Nanobody mutations against a B3 domain-containing protein

The target is a B3 domain-containing protein from Forsythieae, and the sequence used may represent just one domain of it.

Target sequence: MDTDQGKNIVLLGDKPLAAEFHRQSFFKVLLCDANFEQVRIPSGFLLHAQVTEEPFGVRTLTGPSGHKWKVKLSIEGKNIYIKDGWQRFYRENSLKDYDFLVFRQCGNFNFDVQIFDKRGVEKTNR

Starting nanobody: QVQLQESGGGLVQPGGSLRLSCSASGSVFGIVMMGWYRQALGKQRELVANIEIDGDTNYIDSVKGRFTISRDNAKNMVYLQMNSLKPEDTAVYFCNAVQFVLFPRPRLDIYWGQGTQVTVSS

This is the structural model for those sequences.
């Protein structure tokens, strides 16, 4: 029985966080010196992700406004990084140190991305 | 709130090693990232290394292969092992913790230690 509805919902911005318990998701706190070049997909996400394709090829990050950015994944050993195209996403969404992101799986290695500043205010202009 | 206590700084010759330690105490639930920054005289504070809750580590290029960050979750400790130290590593090193706080609204609280001096000199 699926019991994830409503009663334990925590909001992150104006979207219910409980919806993320049904979609595989991960959270990243950004630091330019660590994450401007690339972002690692956490191994915990990979263990539970429902994927039917290899991680290669062009993938899509969809921002809060529905705008789509094309990225490519890079595989280094057991690690998978969002790399080519990530810098453009970073710049065009005006990401700053201590912004935090929620990546919600949208089929294989495509993600809907919700962006917050460090105070928890959603950045929705992009 | 979270209090950070650093130790392990000191004077060391080029090529030497130091191990920095940082303990986190207080309301430590929700810490999602800990790390080390440094600030050399006349320069801005820069990231050195961090470690995320899942164990993922990040290093700036100038310390890769020489420095290792690690954590002991049972003790709420983070360590920076610094090998092959160079004069350009001379700085005050600061422990940092980032806490995700849910109530009353999701936010990040950011904590800093007071710093420990590392001096690499002949």
């Amino acid at each position: 029985m699926d019991t994830d509805q409503g009663k334990n919902i925590v909001l992150l911005g104006d979207k219910p966080l409980a919806a993320e318990f049904h979609r595989q998701s991960f959270f990243k706190v950004l630091l330019c010196d660590a994450n401007f070049e690339q972002v690692r997909i956490p191994s915990g996400f990979l263990l539970h992700a429902q994927v039917t394709e290899e991680p290669f090829g062009v993938r899509t990050l969809t921002g809060p406004s529905g705008h789509k950015w094309k990225v490519k994944l890079s595989i280094e050993g057991k690690n998978i990084y969002i790399k080519d195209g990530w810098q453009r996403f970073y710049r065009e969404n005006s990401l700053k140190d201590y912004d935090f992101l929620v990546f919600r799986q949208c089929g294989n290695f495509n993600f809907d991305v919700q962006i917050f500043d460090k105070r928890g205010v959603e950045k929705t202009n992009r | 709130q979270v209090q950070l206590q650093e130790s392990g700084g000191g004077l060391v010759q080029p090529g030497g090693s130091l191990r920095l330690s940082c303990s986190a105490s207080g309301s430590v639930f929700g810490i999602v990232m800990m790390g080390w920054y440094r600030q050399a005289l006349g320069k801005q504070r820069e990231l050195v290394a961090n470690i995320e809750i899942d164990g993922d580590t990040n290093y700036i290029d100038s310390v890769k292969g020489r420095f290792t960050i690690s954590r002991d979750n049972a003790k709420n400790m983070v360590y920076l092992q610094m090998n092959s130290l160079k004069p350009e590593d001379t700085a005050v090193y600061f422990c940092n913790a980032v806490q995700f706080v849910l109530f009353p609204r999701p936010r990040l609280d950011i904590y800093w230690g007071q710093g420990t001096q590392v001096t690499v000199s002949s």

Residues are numbered sequentially along each chain, without an antibody numbering scheme. The target's site includes strand residues F27, K28, V29, Y98 and F100, helix residues D33 and A34, and loop residues such as L12, L31, R40 and K118 to V121. At the start, the nanobody's CDR3 lies against the site's aromatic residues, while its acidic CDR2 faces target K28 and R40.

All structures and binding outcomes here are predictions from computer models of the complex, with nothing measured. Each variant is compared with the parent sequence, meaning the best design up to that point.

1. What does R107H in the nanobody's CDR3 do? Prediction: Binding is stronger. Both side chains rest against target R119, and a backbone hydrogen bond from binder P106 to target G120 disappears, so the contacts show no obvious gain. Removing a positive charge from beside an arginine may ease repulsion. R107H enters the parent sequence.

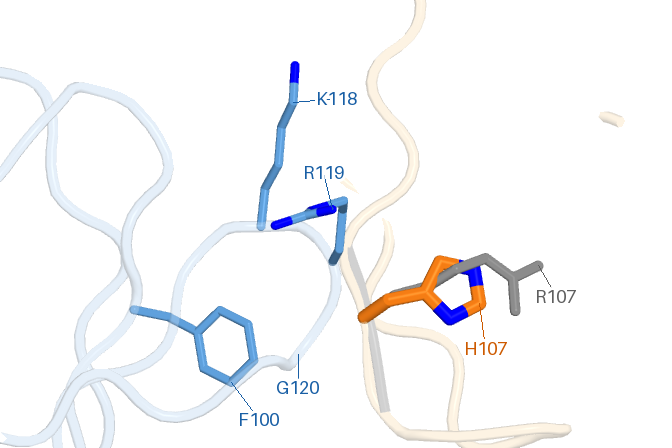
R107H near target F100, K118, R119 and G120, with the old side chain in gray, the new one in orange and target residues in blue. Only one of the repeated predictions is pictured each time, with dashes for its possible hydrogen bonds; a bond that most other predictions lack is treated as absent in the text.

2. How does D54E in CDR2 fare? Prediction: The modelled interface deteriorates. In the current parent, D54 only grazes target R40, P42 and S43. The longer glutamate reaches the backbone of target G44 and forms a hydrogen bond, yet this brings no net benefit, for reasons the contacts leave unclear.

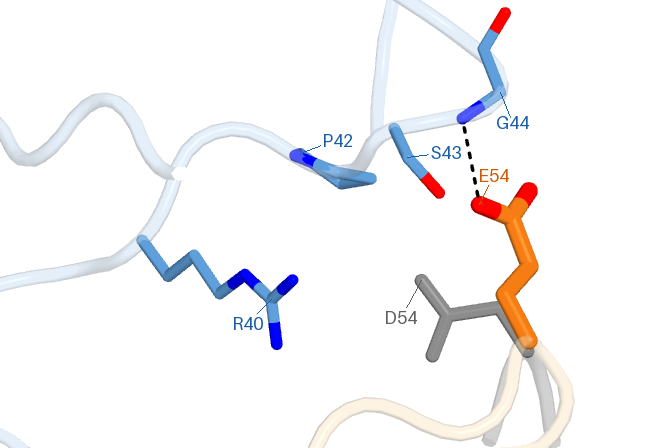
D54E beside target R40, P42, S43 and G44.

3. What follows from V98T and I110V, both in CDR3? Prediction: The effect is negative. Both original residues press against target Y98. V110 still does, but T98 merely brushes it and target V29. A more polar side chain and a shorter one probably cover the aromatic ring less well, though their effects cannot be separated.

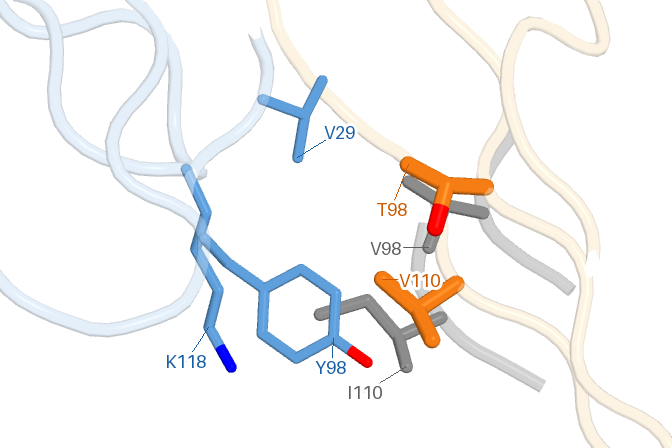
V98T and I110V with target V29, Y98 and K118.

4. How does binding respond to D56H in CDR2 with R105K in CDR3? Prediction: It is weaker. D56 forms salt bridges with target K28 and R40, whereas histidine offers only a hydrogen bond and packing with R40. K105 gives up the arginine's faint contacts with target R119 to V121. Binder E52 gains a salt bridge to R40, but framework residues Y37 and L47 lose contacts. The missing negative charge is a plausible, untested cause.

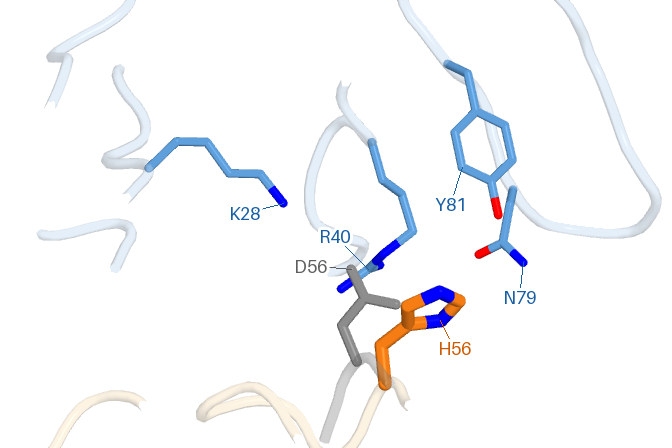
D56H among target K28, R40, N79 and Y81.

5. What happens with H107R and L108I in CDR3? Prediction: The modelled interface deteriorates. R107 still lies against target R119. Like leucine, I108 contacts target V29, Y98, F100 and K118 and makes a backbone hydrogen bond with K118. Undoing the first variant's mutation could explain the decline, so isoleucine's own effect is uncertain.

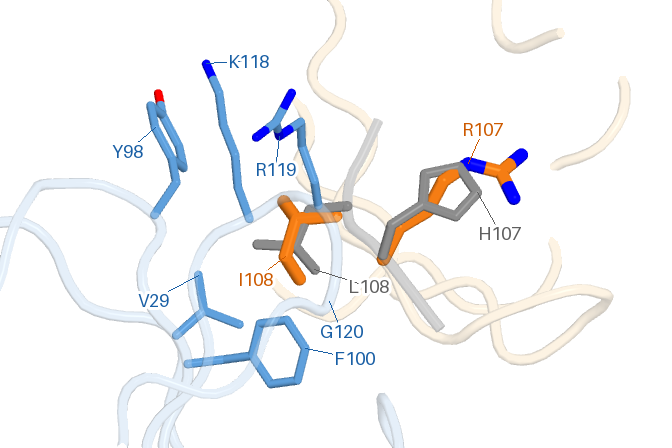
H107R and L108I with target V29, Y98, F100, K118 and R119.

6. What is the effect of L108V in CDR3? Prediction: Binding is about the same. Valine keeps leucine's four target partners and the backbone hydrogen bond, suggesting that a smaller aliphatic side chain suffices. Binder Y37 loses its hydrogen bond to target Y98, and binder L47 leaves target L31 and A34. The parent sequence retains leucine.

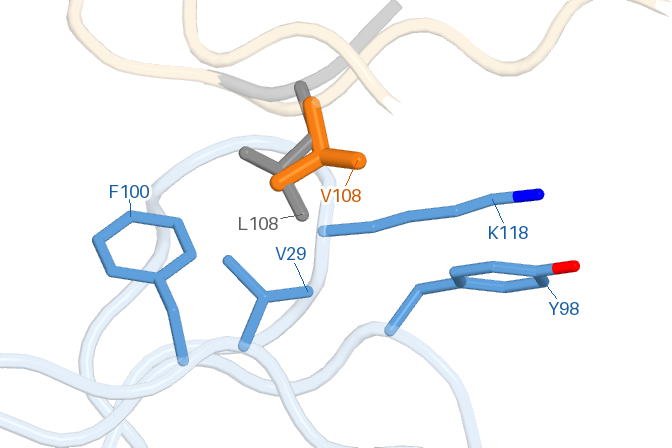
L108V surrounded by target V29, Y98, F100 and K118.

7. How do V32I in CDR1 and D54L in CDR2 fare together? Prediction: Binding is much weaker. In the parent, V32 just reaches target V29, and D54 sits loosely by target R40, P42 and S43. The variant cannot be placed reliably on the target, leaving no new contacts to interpret. Leucine may suit that partly polar patch poorly, but neither mutation is tested alone.

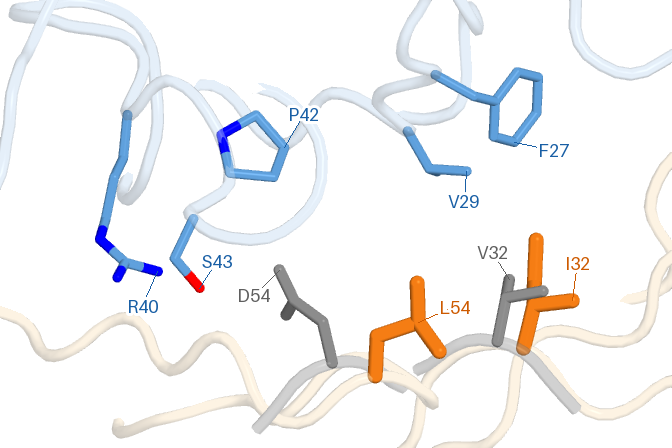
V32I and D54L with target F27, V29, R40, P42 and S43.

8. What does P106I do in CDR3? Prediction: Its effect is negative. Proline rests on target L12, whereas isoleucine contacts target F100 instead. One hydrophobic contact replaces another, which does not by itself explain the decline.

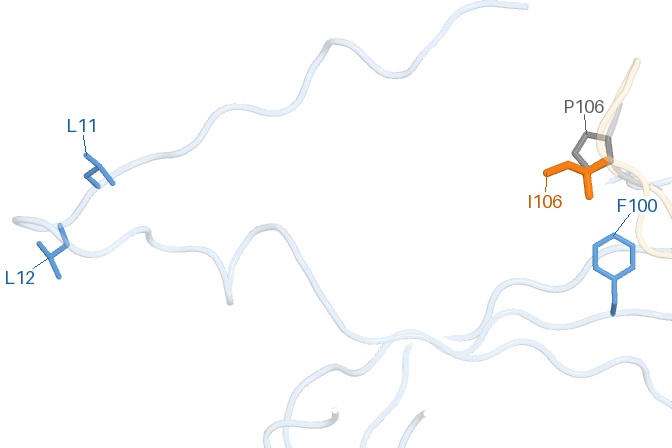
P106I near target L11, L12 and F100.

9. What comes of pairing H107Q with L108V in CDR3? Prediction: Binding is weaker. Both positions keep their target partners, and binder P106 regains its backbone hydrogen bond with target G120. However, binder D56 loses its salt bridge to target K28, and binder L47 leaves target A34. Since L108V alone is neutral, glutamine is the likelier cause, suggesting that removing the charge at 107 is not enough.

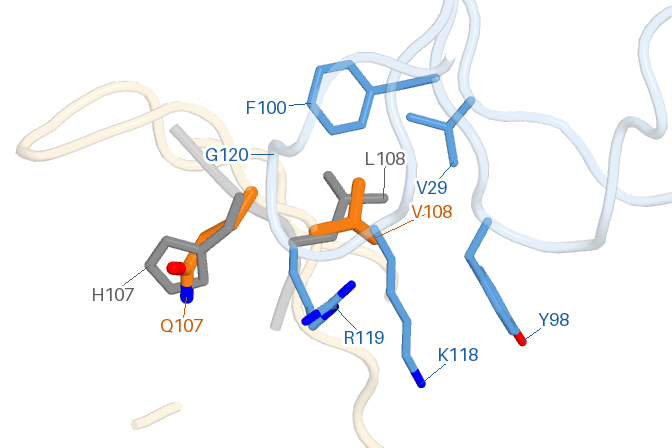
H107Q and L108V with target V29, Y98, F100, K118 and R119.

10. How does the interface respond to D56W in CDR2 and P106A in CDR3? Prediction: It deteriorates in the model. Tryptophan lies against target R40 and N79 but cannot reproduce aspartate's two salt bridges. Alanine gives up proline's contact with target L12 and only skims target F100, R119 and G120. Either loss could be responsible.

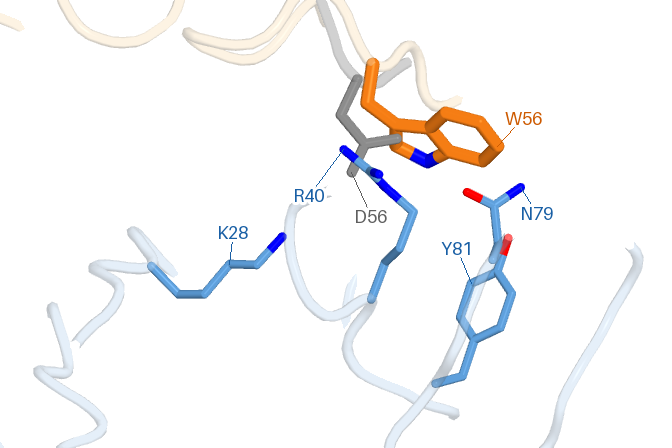
D56W among target K28, R40, N79 and Y81.

11. What results from L108I and I110T in CDR3? Prediction: The effect is negative. I108 preserves leucine's contacts, and T110 still meets target Y98. The backbone bond from binder P106 to target G120 returns, while binder Y37 and L47 lose contact with target Y98 and L31, respectively. Threonine may be too polar beside the ring, although isoleucine could also contribute.

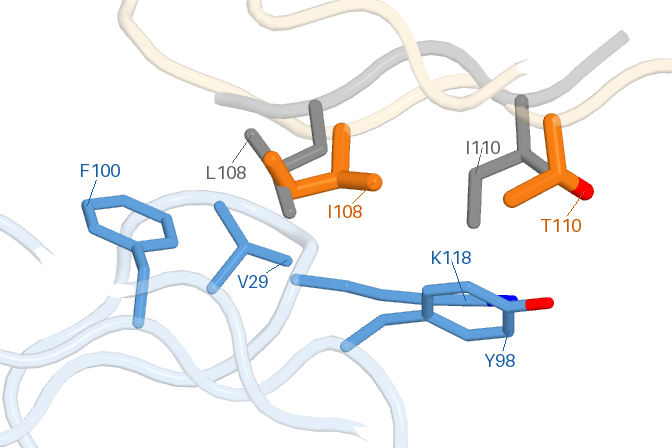
L108I and I110T with target V29, Y98, F100 and K118.

12. What does N96Y at the base of CDR3 do? Prediction: Binding is far weaker. Asparagine makes only marginal contact with target Y98, and with tyrosine no dependable bound arrangement emerges. The large ring may crowd the interface or disturb the base of the loop.

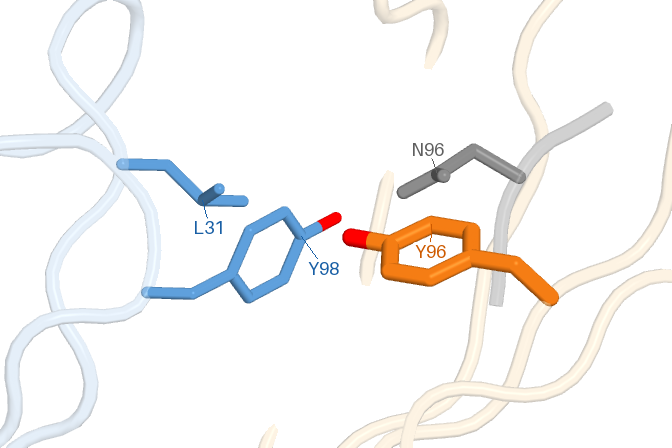
N96Y near target L31 and Y98.

13. How does L108F in CDR3 fare? Prediction: The modelled interface deteriorates sharply. Leucine nestles among target V29, Y98, F100 and K118, but the phenylalanine variant has no trustworthy position on the target. Because valine and isoleucine both preserve these contacts, the likely problem is too little room for an aromatic ring.

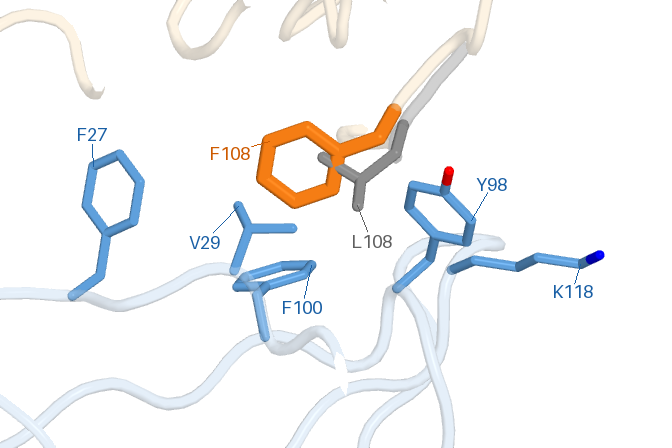
L108F with target F27, V29, Y98, F100 and K118.

14. What is the effect of V32P in CDR1? Prediction: Binding is weaker. Valine's light touch on target V29 gives way to no consistent contact. Binder V98 picks up V29, but binder L47 loses target D33 and A34. Proline's constrained backbone may reshape CDR1 unfavorably.

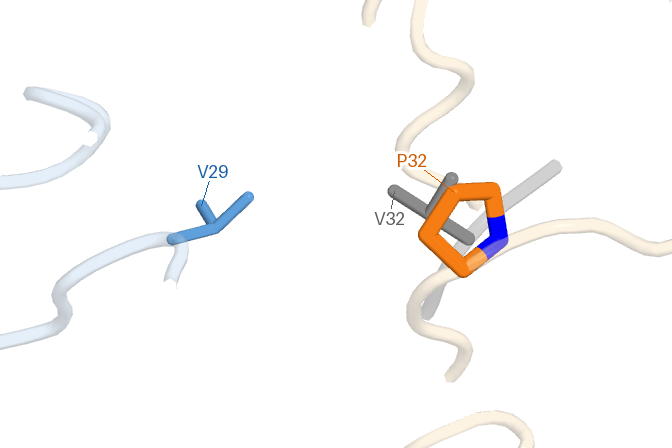
V32P beside target V29.

15. What follows from D54S in CDR2 with F100A in CDR3? Prediction: The effect is strongly negative. In the parent, D54 has only slight contacts, while binder F100 lies against target F27 and the target's own F100. The variant yields no reliable complex. Stripping a ring from this aromatic cluster could be costly, but the serine's share is unknown.

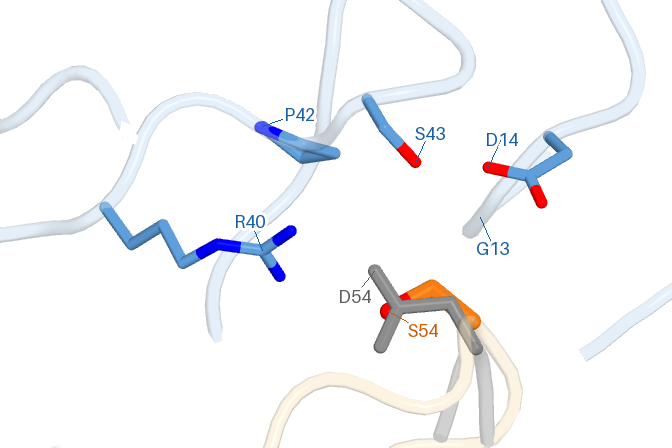
D54S near target R40, P42 and S43.

16. How do N58Y in CDR2 and P106Q in CDR3 fare together? Prediction: The modelled interface improves. Asparagine contacts only target A34, while tyrosine covers both D33 and A34 and hydrogen-bonds to the D33 backbone. Position 106 switches from target L12 to F100. Binder N50 gains target L31 as binder L47 loses L31, D33 and A34. Tyrosine's reach appears to suit this helix, though neither mutation is isolated. Both join the parent sequence.

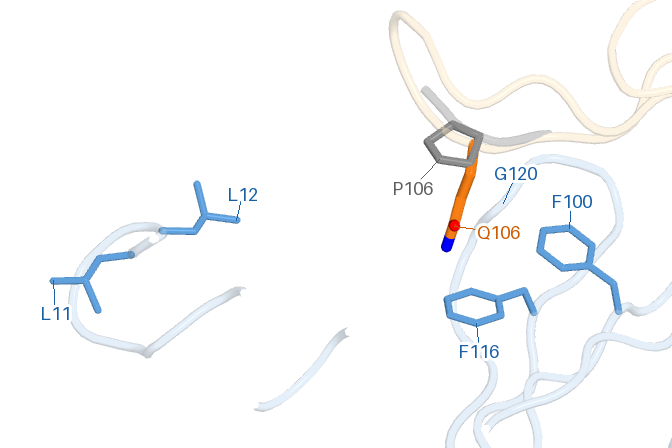
P106Q with target L11, L12, F100, F116 and G120.

17. What happens with Y58N in CDR2 and H107Y in CDR3? Prediction: Binding is much weaker. Asparagine keeps target A34 but loses the hydrogen bond and packing at target D33. Binder L47 returns to target L31 and D33, and binder N50 leaves L31. Y107 meets target R119, as histidine does. The lost helix contacts, the larger ring at 107, or both may account for the drop.

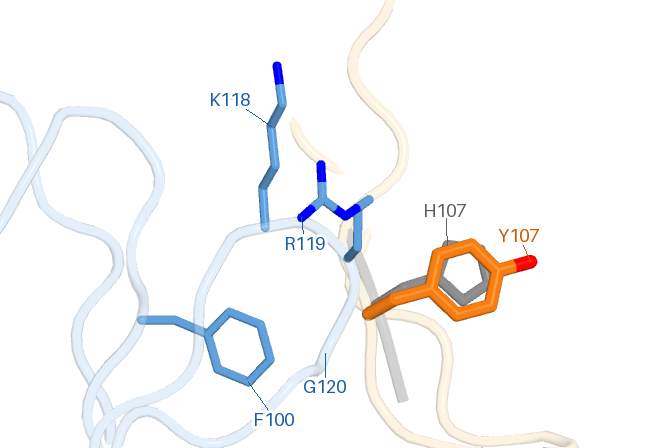
H107Y near target F100, K118, R119 and G120.

18. What does V32Y in CDR1 do? Prediction: The effect is positive. In the current parent, valine rests on target F27. Tyrosine spans F27 and V29 and adds a hydrogen bond to the F27 backbone, so its combination of ring and polar group seems to suit this strand. V32Y is kept.

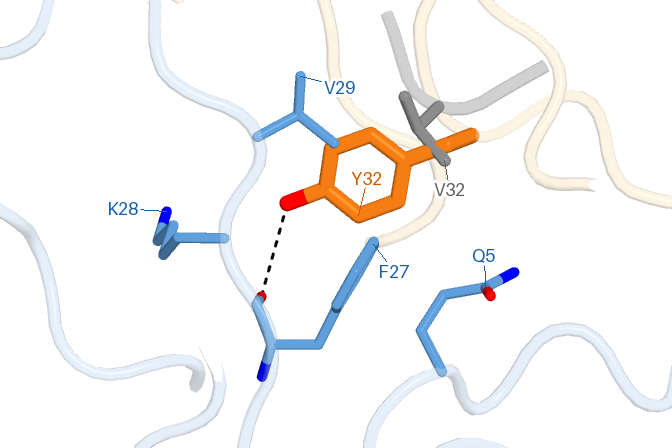
V32Y with target Q5, F27, K28 and V29.

The best design overall carries V32Y, N58Y, P106Q and R107H. Its predicted binding is far stronger than that of the starting nanobody, and its interface is modelled with confidence.

Final nanobody: QVQLQESGGGLVQPGGSLRLSCSASGSVFGIYMMGWYRQALGKQRELVANIEIDGDTYYIDSVKGRFTISRDNAKNMVYLQMNSLKPEDTAVYFCNAVQFVLFPRQHLDIYWGQGTQVTVSS

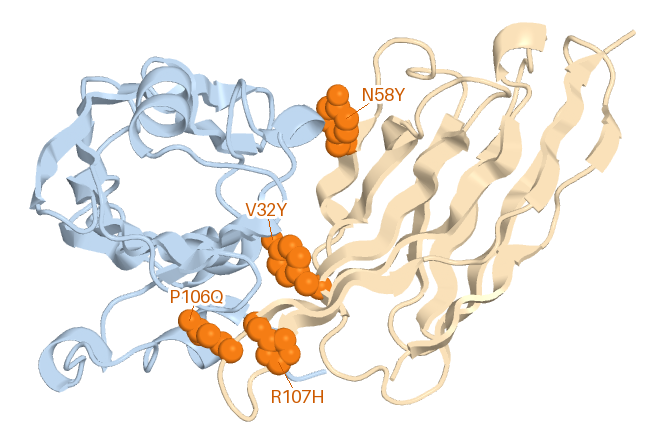
The whole final complex, with the target in pale blue, the binder in pale orange and side chains that differ from the start as orange spheres.

For this target, the predictions favor a hydrophobic center with polar contacts around it. Binder M33, V98, F100, L108 and I110 cover target F27, V29, L31, Y98 and F100. Position 108, which also pairs with the backbone of target K118, suits a modest aliphatic side chain, either leucine or valine. Acidic residues at binder 52, 54 and 56 complement target K28 and R40, and all three form salt bridges in the final model.

Tyrosine is favored at binder 32, where it combines packing with a hydrogen bond to the target backbone. Y58 does likewise at target D33, although its predicted gain comes jointly with Q106, which finally rests on target L12. Histidine is the preferred residue among those tried at 107, beside target R119.

The predictions argue against aromatic bulk at binder 96 and 108, proline at 32, isoleucine at 106 and glutamate at 54. Less directly, since the evidence comes from paired mutations, they discourage removing the acids at 54 and 56, dropping the ring at 100, or placing threonine at 98 or 110.